Client: The target is the ribonuclease P protein component from Clostridia: MCRPNDMQQQYRIRKNGQFRYVYRKGKGAGGQLMGLTYLRSGRMQVGFSVSKKVGNAVVRNRVKRRMREYFRLRMPQLRTGQYVFTARPAAAQADYHTLARDMEALLKRLGLHKPLL

The starting binder is: ESILEELVRLLKSNGFSIEYDDLDFDNDDDNVRLGIITIKSEEAGREAFALALRFRRRRRRRGRKIDVYYRFDEDTGTATLYIEVKEEEEEQ

Consultant: Every structure and binding outcome here is a computed prediction, not a measurement.

Client: Binder D24 forms salt bridges with target R60 and K64, N27 hydrogen-bonds to target N16, and R71 to the backbone of target G26. Would D24E/N27V/R71E bind better or worse?

Consultant: Worse, by prediction. The mutant has no reliable placement on the target, so the loss cannot be traced to one change.

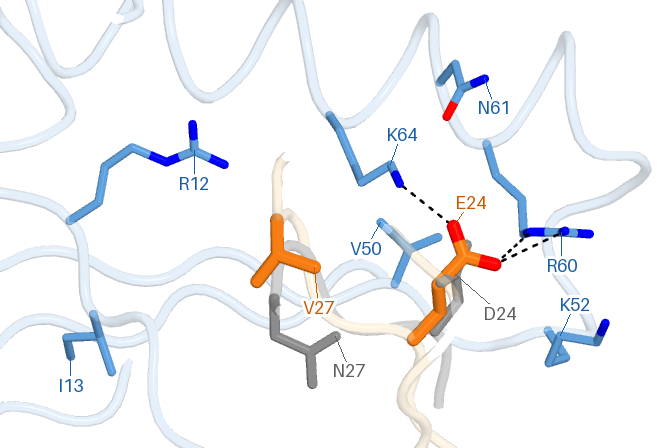
D24E/N27V near target R12, R60 and K64, with old side chains gray, new ones orange and target residues blue. Here and below, any dashes link polar atoms that lie close in one sampled model; the discussion ignores those that don't recur across predictions.

Client: Binder L23 rests on target S51 and T86, while D28 pairs backbones and charges with target R14. Does L23M/D28Y/R71Q leave binding unchanged?

Consultant: No, predicted binding goes down, and the pose is uncertain. Removing an acid that faces arginine is one possible cause.

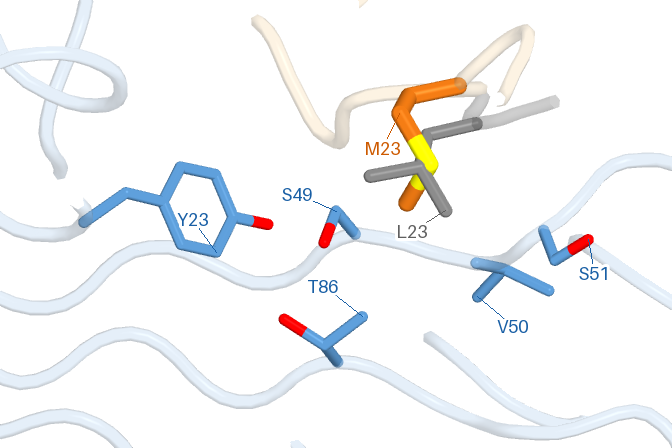
L23M beside target S49, S51 and T86.

Client: Is L23I/D73P favourable? Besides L23, it replaces binder D73, which grazes target G28, A29 and G30.

Consultant: Unfavourable, as modelled. I23 trades target T86 for S49 and V50, P73 meets target G28, and binder F25 loses its backbone hydrogen bond to target K64. Branching near the backbone may shift the binder's first strand, though proline could also be responsible.

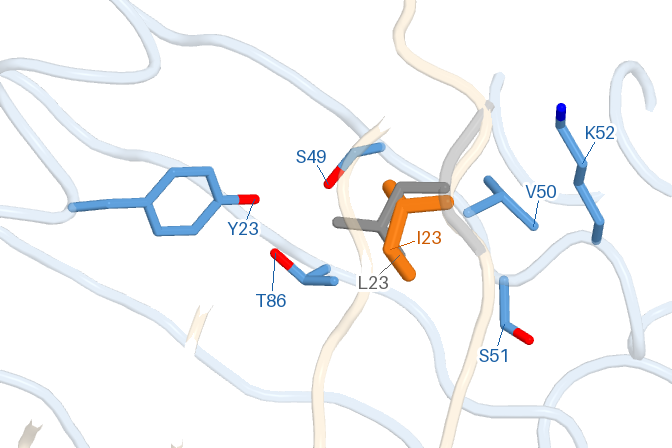
L23I beside target S49, V50 and S51.

Client: Would L23Y/D28Y, placing rings at the contacts with target T86 and R14, bind better or worse?

Consultant: Far worse, in the prediction, with no dependable pose. Both mutants containing D28Y lose ground, but both also alter L23.

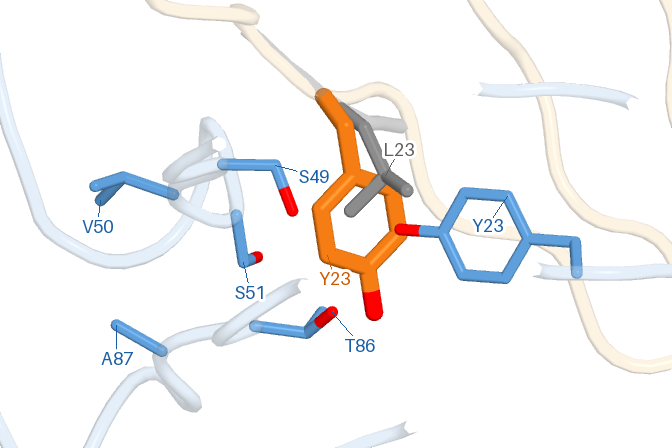
L23Y near target Y23, S51 and T86.

Client: Binder D22 has a backbone hydrogen bond and a salt bridge to target K52, N27 bonds to target N16, and I36 only brushes target T86. Does D22P/N27L/I36L leave binding unchanged?

Consultant: No, predicted binding goes up, making this the incumbent. P22 keeps the backbone bond and packs against target K52 and K53. L27 lies along target R14, K15 and N16, and L36 reaches target Y23. Added nonpolar contact probably outweighs the lost polar bonds, and proline can still accept a hydrogen bond through its carbonyl.

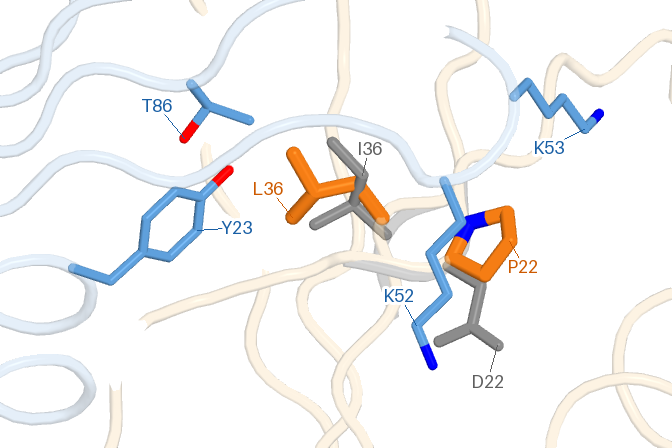
D22P/I36L with target Y23, K52 and K53.

Client: In that incumbent, L23 touches target T86 and L34 touches target F19. Is L23Q/L34Y favourable?

Consultant: Unfavourable, by prediction. Q23 hydrogen-bonds to target S49 and Y34 to the backbone of target N16, but both leucine contacts disappear. The new bonds may not repay the cost of stripping water from polar groups.

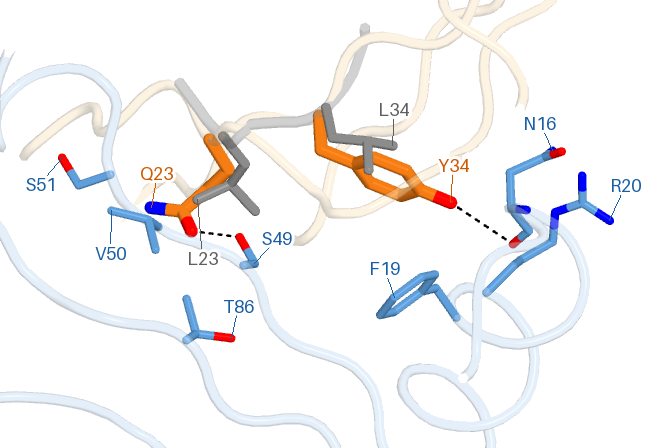
L23Q/L34Y near target N16, F19 and S49.

Client: Would P22L/L23E bind better or worse? It alters the binder residues against target K52, K53 and T86.

Consultant: Far worse is the prediction, and no convincing complex emerges. Losing proline's rigidity or putting charge into a packing position might explain it.

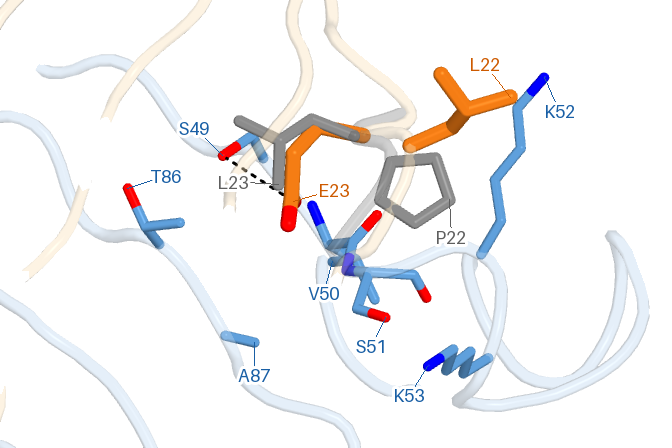
P22L/L23E near target K52, K53 and T86.

Client: Binder D21 hydrogen-bonds to target S51, and F25 lies against target F19, G47, F48 and S49. Does D21H/F25V leave binding unchanged?

Consultant: No, modelled binding goes up, and this becomes the incumbent. H21 keeps the S51 bond and adds packing on target P89. V25 retains target F19 and S49, while binder L27 gains target F19 and binder D28 forms a salt bridge with target K15. The smaller valine may let its loop settle closer, though histidine could equally contribute.

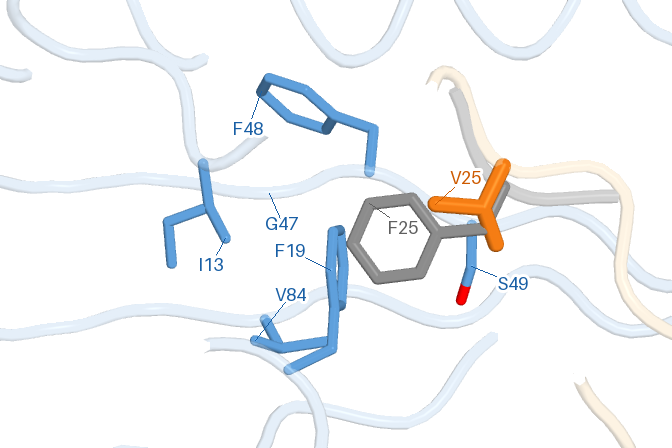
F25V beside target F19, F48 and S49.

Client: Binder D24 pairs with target R60 and K64, while E84 hydrogen-bonds to target N16 and pairs with target R20. Is D24S/E84D favourable?

Consultant: Strongly unfavourable, as computed. S24 keeps the backbone bond to target V50 and hydrogen-bonds to K64, but cannot form salt bridges. D84 holds R20 yet misses N16. Charge at the first position and reach at the second may both matter.

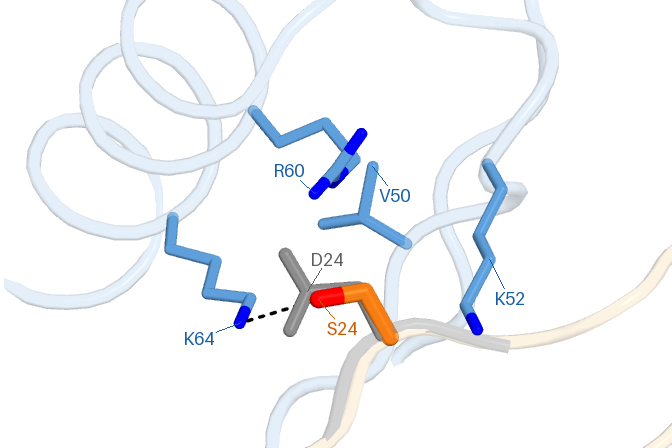
D24S with target V50, R60 and K64.

Client: Binder T76 skims target G30. Would T76L/E84L, which also replaces the acid facing target N16 and R20, bind better or worse?

Consultant: Far worse, in the model. L76 packs on G30, and L84 touches N16 and R20 without bonding to either. Binder D67 picks up R20, but binder L36 loses target Y23. Nonpolar contact seems a poor substitute for this glutamate.

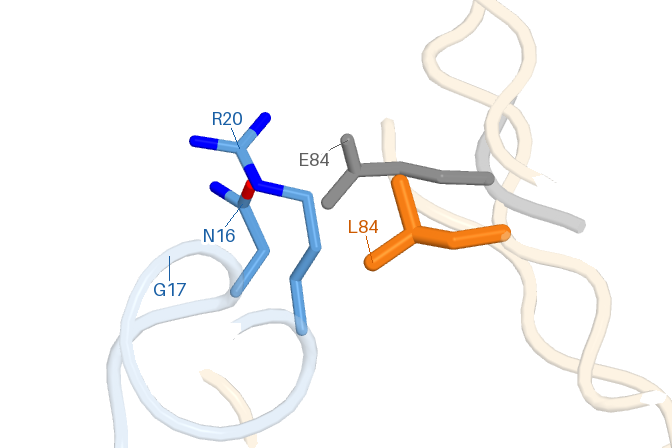
E84L beside target N16 and R20.

Client: Binder Y69 lies on target R20 and R24, Y82 on target R20 and Y23, and D24 still has its salt bridges. Does D24Y/Y69P/Y82L leave binding unchanged?

Consultant: No, predicted binding drops sharply. Binder Y24 keeps only the backbone bond to target V50. P69 still touches both arginines, and L82 meets target F19 and Y23. Lost charge pairing is a likely cause, and proline may also disturb the binder's third strand.

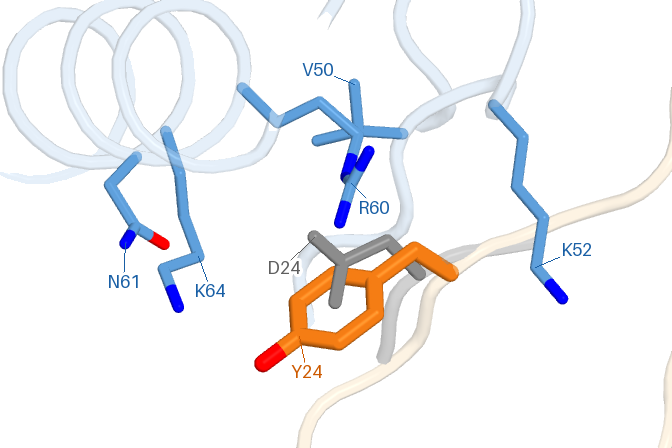
D24Y near target V50, R60 and K64.

Client: Binder R71 now packs on target Y23 and bonds to its backbone. Is R71K/E84D, which also shortens the acid at target N16 and R20, favourable?

Consultant: Unfavourable, by prediction. K71 leaves Y23 for the backbone of target G26, and D84 again misses N16. Both charges are preserved, suggesting that shape and length count too.

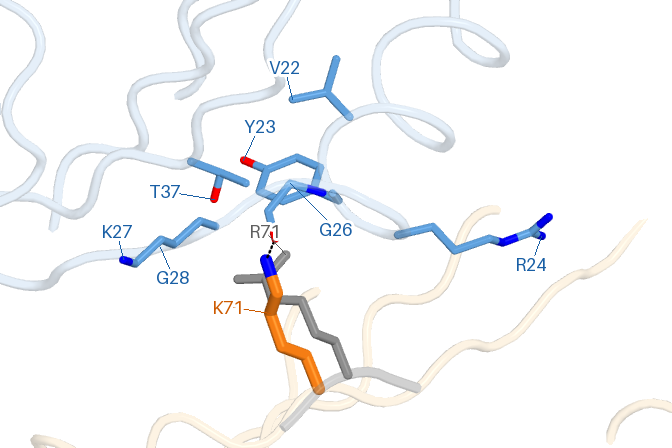
R71K near target Y23 and G26.

Client: Would P22S/L27Y/E84R bind better or worse? Binder P22 sits on target K52 and K53, L27 on target N16 and F19, and E84 against target R20.

Consultant: Far worse, as modelled, with no trustworthy pose. An arginine facing R20 could be repelled, but the other changes cloud the cause.

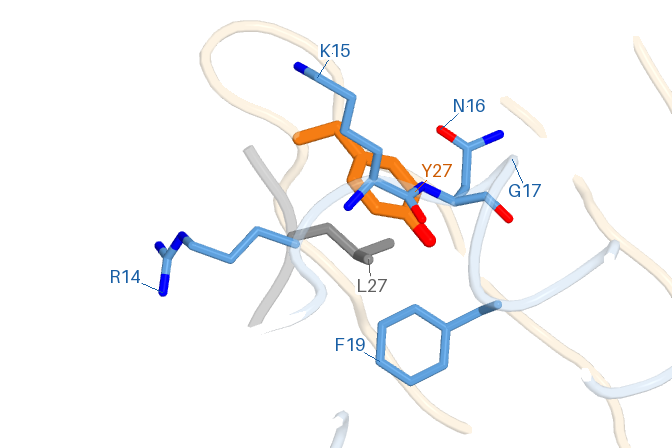
L27Y laid onto the earlier design's pose, near target K15, N16 and F19.

Client: Binder L36 and R71 both contact target Y23. Does L36E/R71E leave binding unchanged?

Consultant: No, predicted binding falls steeply and the placement is unreliable. Although the target is rich in basic residues, this aromatic patch probably offers acids little.

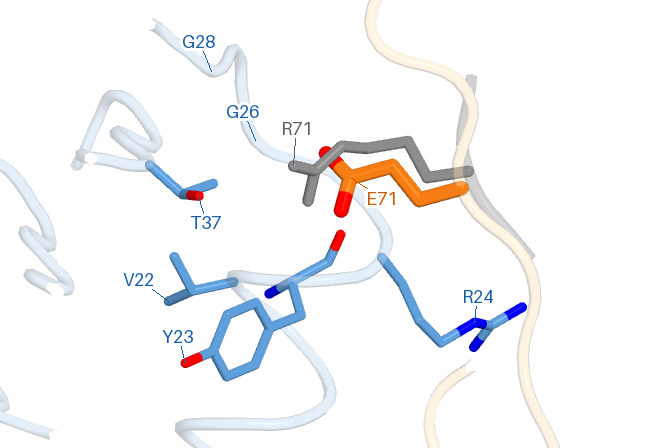
R71E laid onto the earlier design's pose, near target Y23, R24 and G26.

Client: Is D24T/Y69R favourable? The old residues face target R60 and K64, and target R20 and R24, respectively.

Consultant: Very unfavourable, by prediction, and without a settled pose. Removing an acid from one basic patch while adding positive charge beside another plausibly hurts at both.

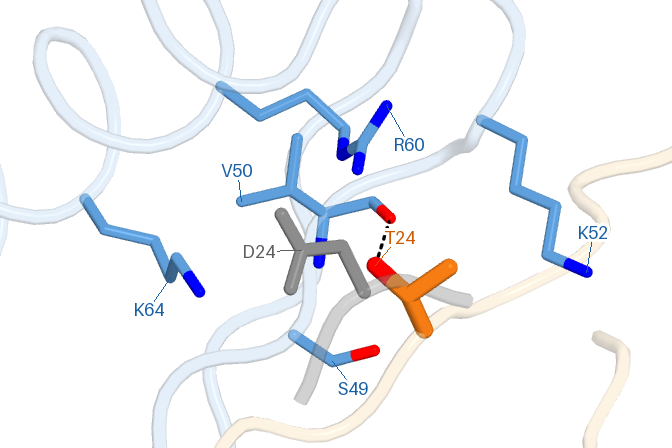
D24T near target V50, R60 and K64.

Client: Binder T38 has no consistent target contact, and Y69 lies on target R20 and R24. Would T38E/Y69I bind better or worse?

Consultant: Better, in the prediction, so this is the new incumbent. E38 forms a salt bridge with target R88, as does binder E19. I69 keeps both arginine contacts, and binder D67 pairs with R20. The added charge pairing probably helps, and isoleucine suits a strand, but their shares cannot be separated.

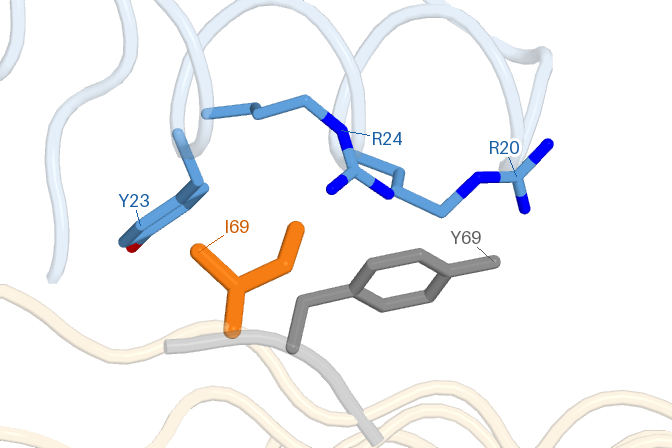
Y69I beside target R20, Y23 and R24.

Client: Neither D75 nor L81 of the binder touches the target steadily. Does D75Y/L81I leave binding unchanged?

Consultant: Yes, predicted binding is about the same, and the incumbent stays. Y75 reaches target R109, while I81 still makes no lasting contact. A few contacts appear elsewhere too, without evident benefit.

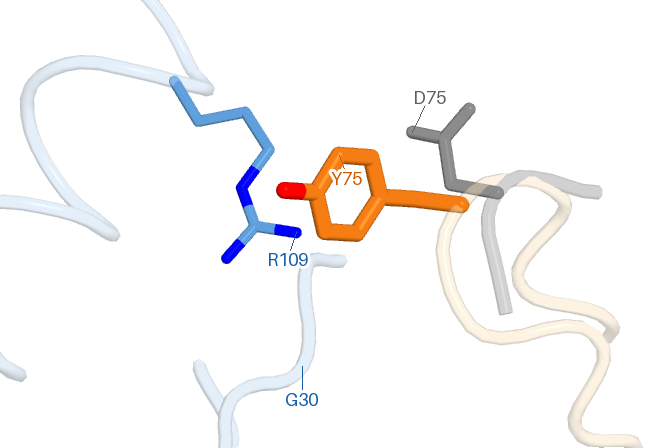
D75Y near target G30 and R109.

Client: Binder E19 pairs with target R88, and H21 bonds to target S51 and packs on target P89. Is E19D/H21R favourable?

Consultant: Unfavourable, as computed. D19 loses R88 and merely grazes target K53. R21 keeps the packing but loses the hydrogen bond and brings positive charge near R88. Shorter reach and repulsion probably both contribute.

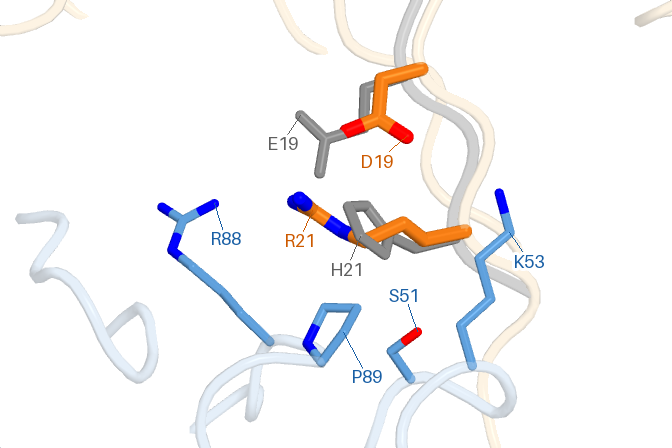
E19D/H21R with target S51, K53, R88 and P89.

Client: Binder V25 touches target F19 and S49, and E38 pairs with target R88. Would V25F/E38T, restoring both starting residues, bind better or worse?

Consultant: Far worse, by prediction. F25 adds contact with target F48, but T38 and binder E19 are both left without a salt bridge to R88. This suggests that V25, E38 or both matter in the incumbent.

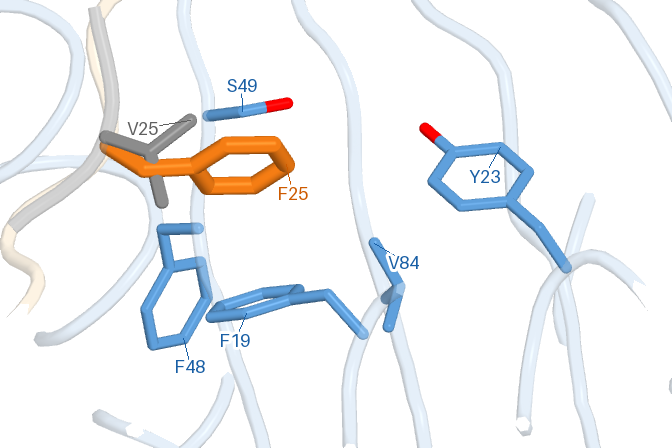
V25F beside target F19, F48 and S49.

Client: Which design is best overall?

Consultant: The incumbent carrying D21H/D22P/F25V/N27L/I36L/T38E/Y69I, predicted to bind far better than the start, with a confidently modelled interface: ESILEELVRLLKSNGFSIEYHPLDVDLDDDNVRLGLIEIKSEEAGREAFALALRFRRRRRRRGRKIDVIYRFDEDTGTATLYIEVKEEEEEQ

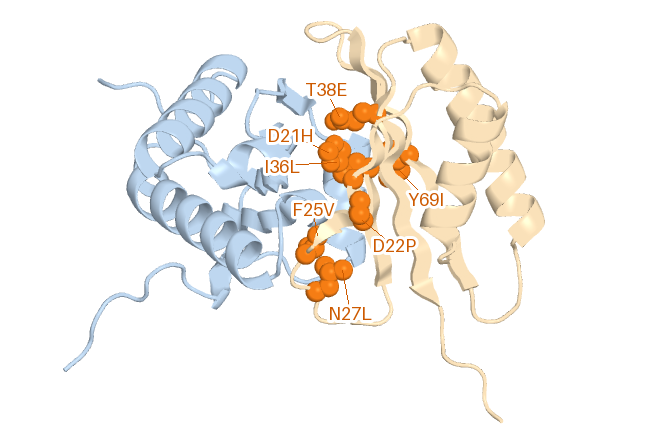
The final complex, with the target pale blue, the binder pale orange and side chains that differ from the start as orange spheres.

Client: What does this target want from a binder?

Consultant: The predictions favor a binder strand that makes backbone bonds to target V50, K52 and K53, with H21 against target S51 and P89, and P22 against K52.

They also favor well-placed acids: binder D24 for target R60 and K64, D26 for R12 and K64, D28 for K15, and D67 for R20. Glutamate's length appears useful at binder 19 and 38, facing target R88, and at 84, spanning target N16 and R20.

Nonpolar packing supplies much of the rest: binder V25 and L27 on target F19, L36 on target Y23, and I69 along target R20 and R24, with binder R71 and Y82 also covering Y23.

Since changes always come in combination, individual preferences remain inferences. Still, the predictions argue against replacing binder L23, D24, R71 or E84, putting acids against target Y23, or bringing positive charge near target R20 or R88.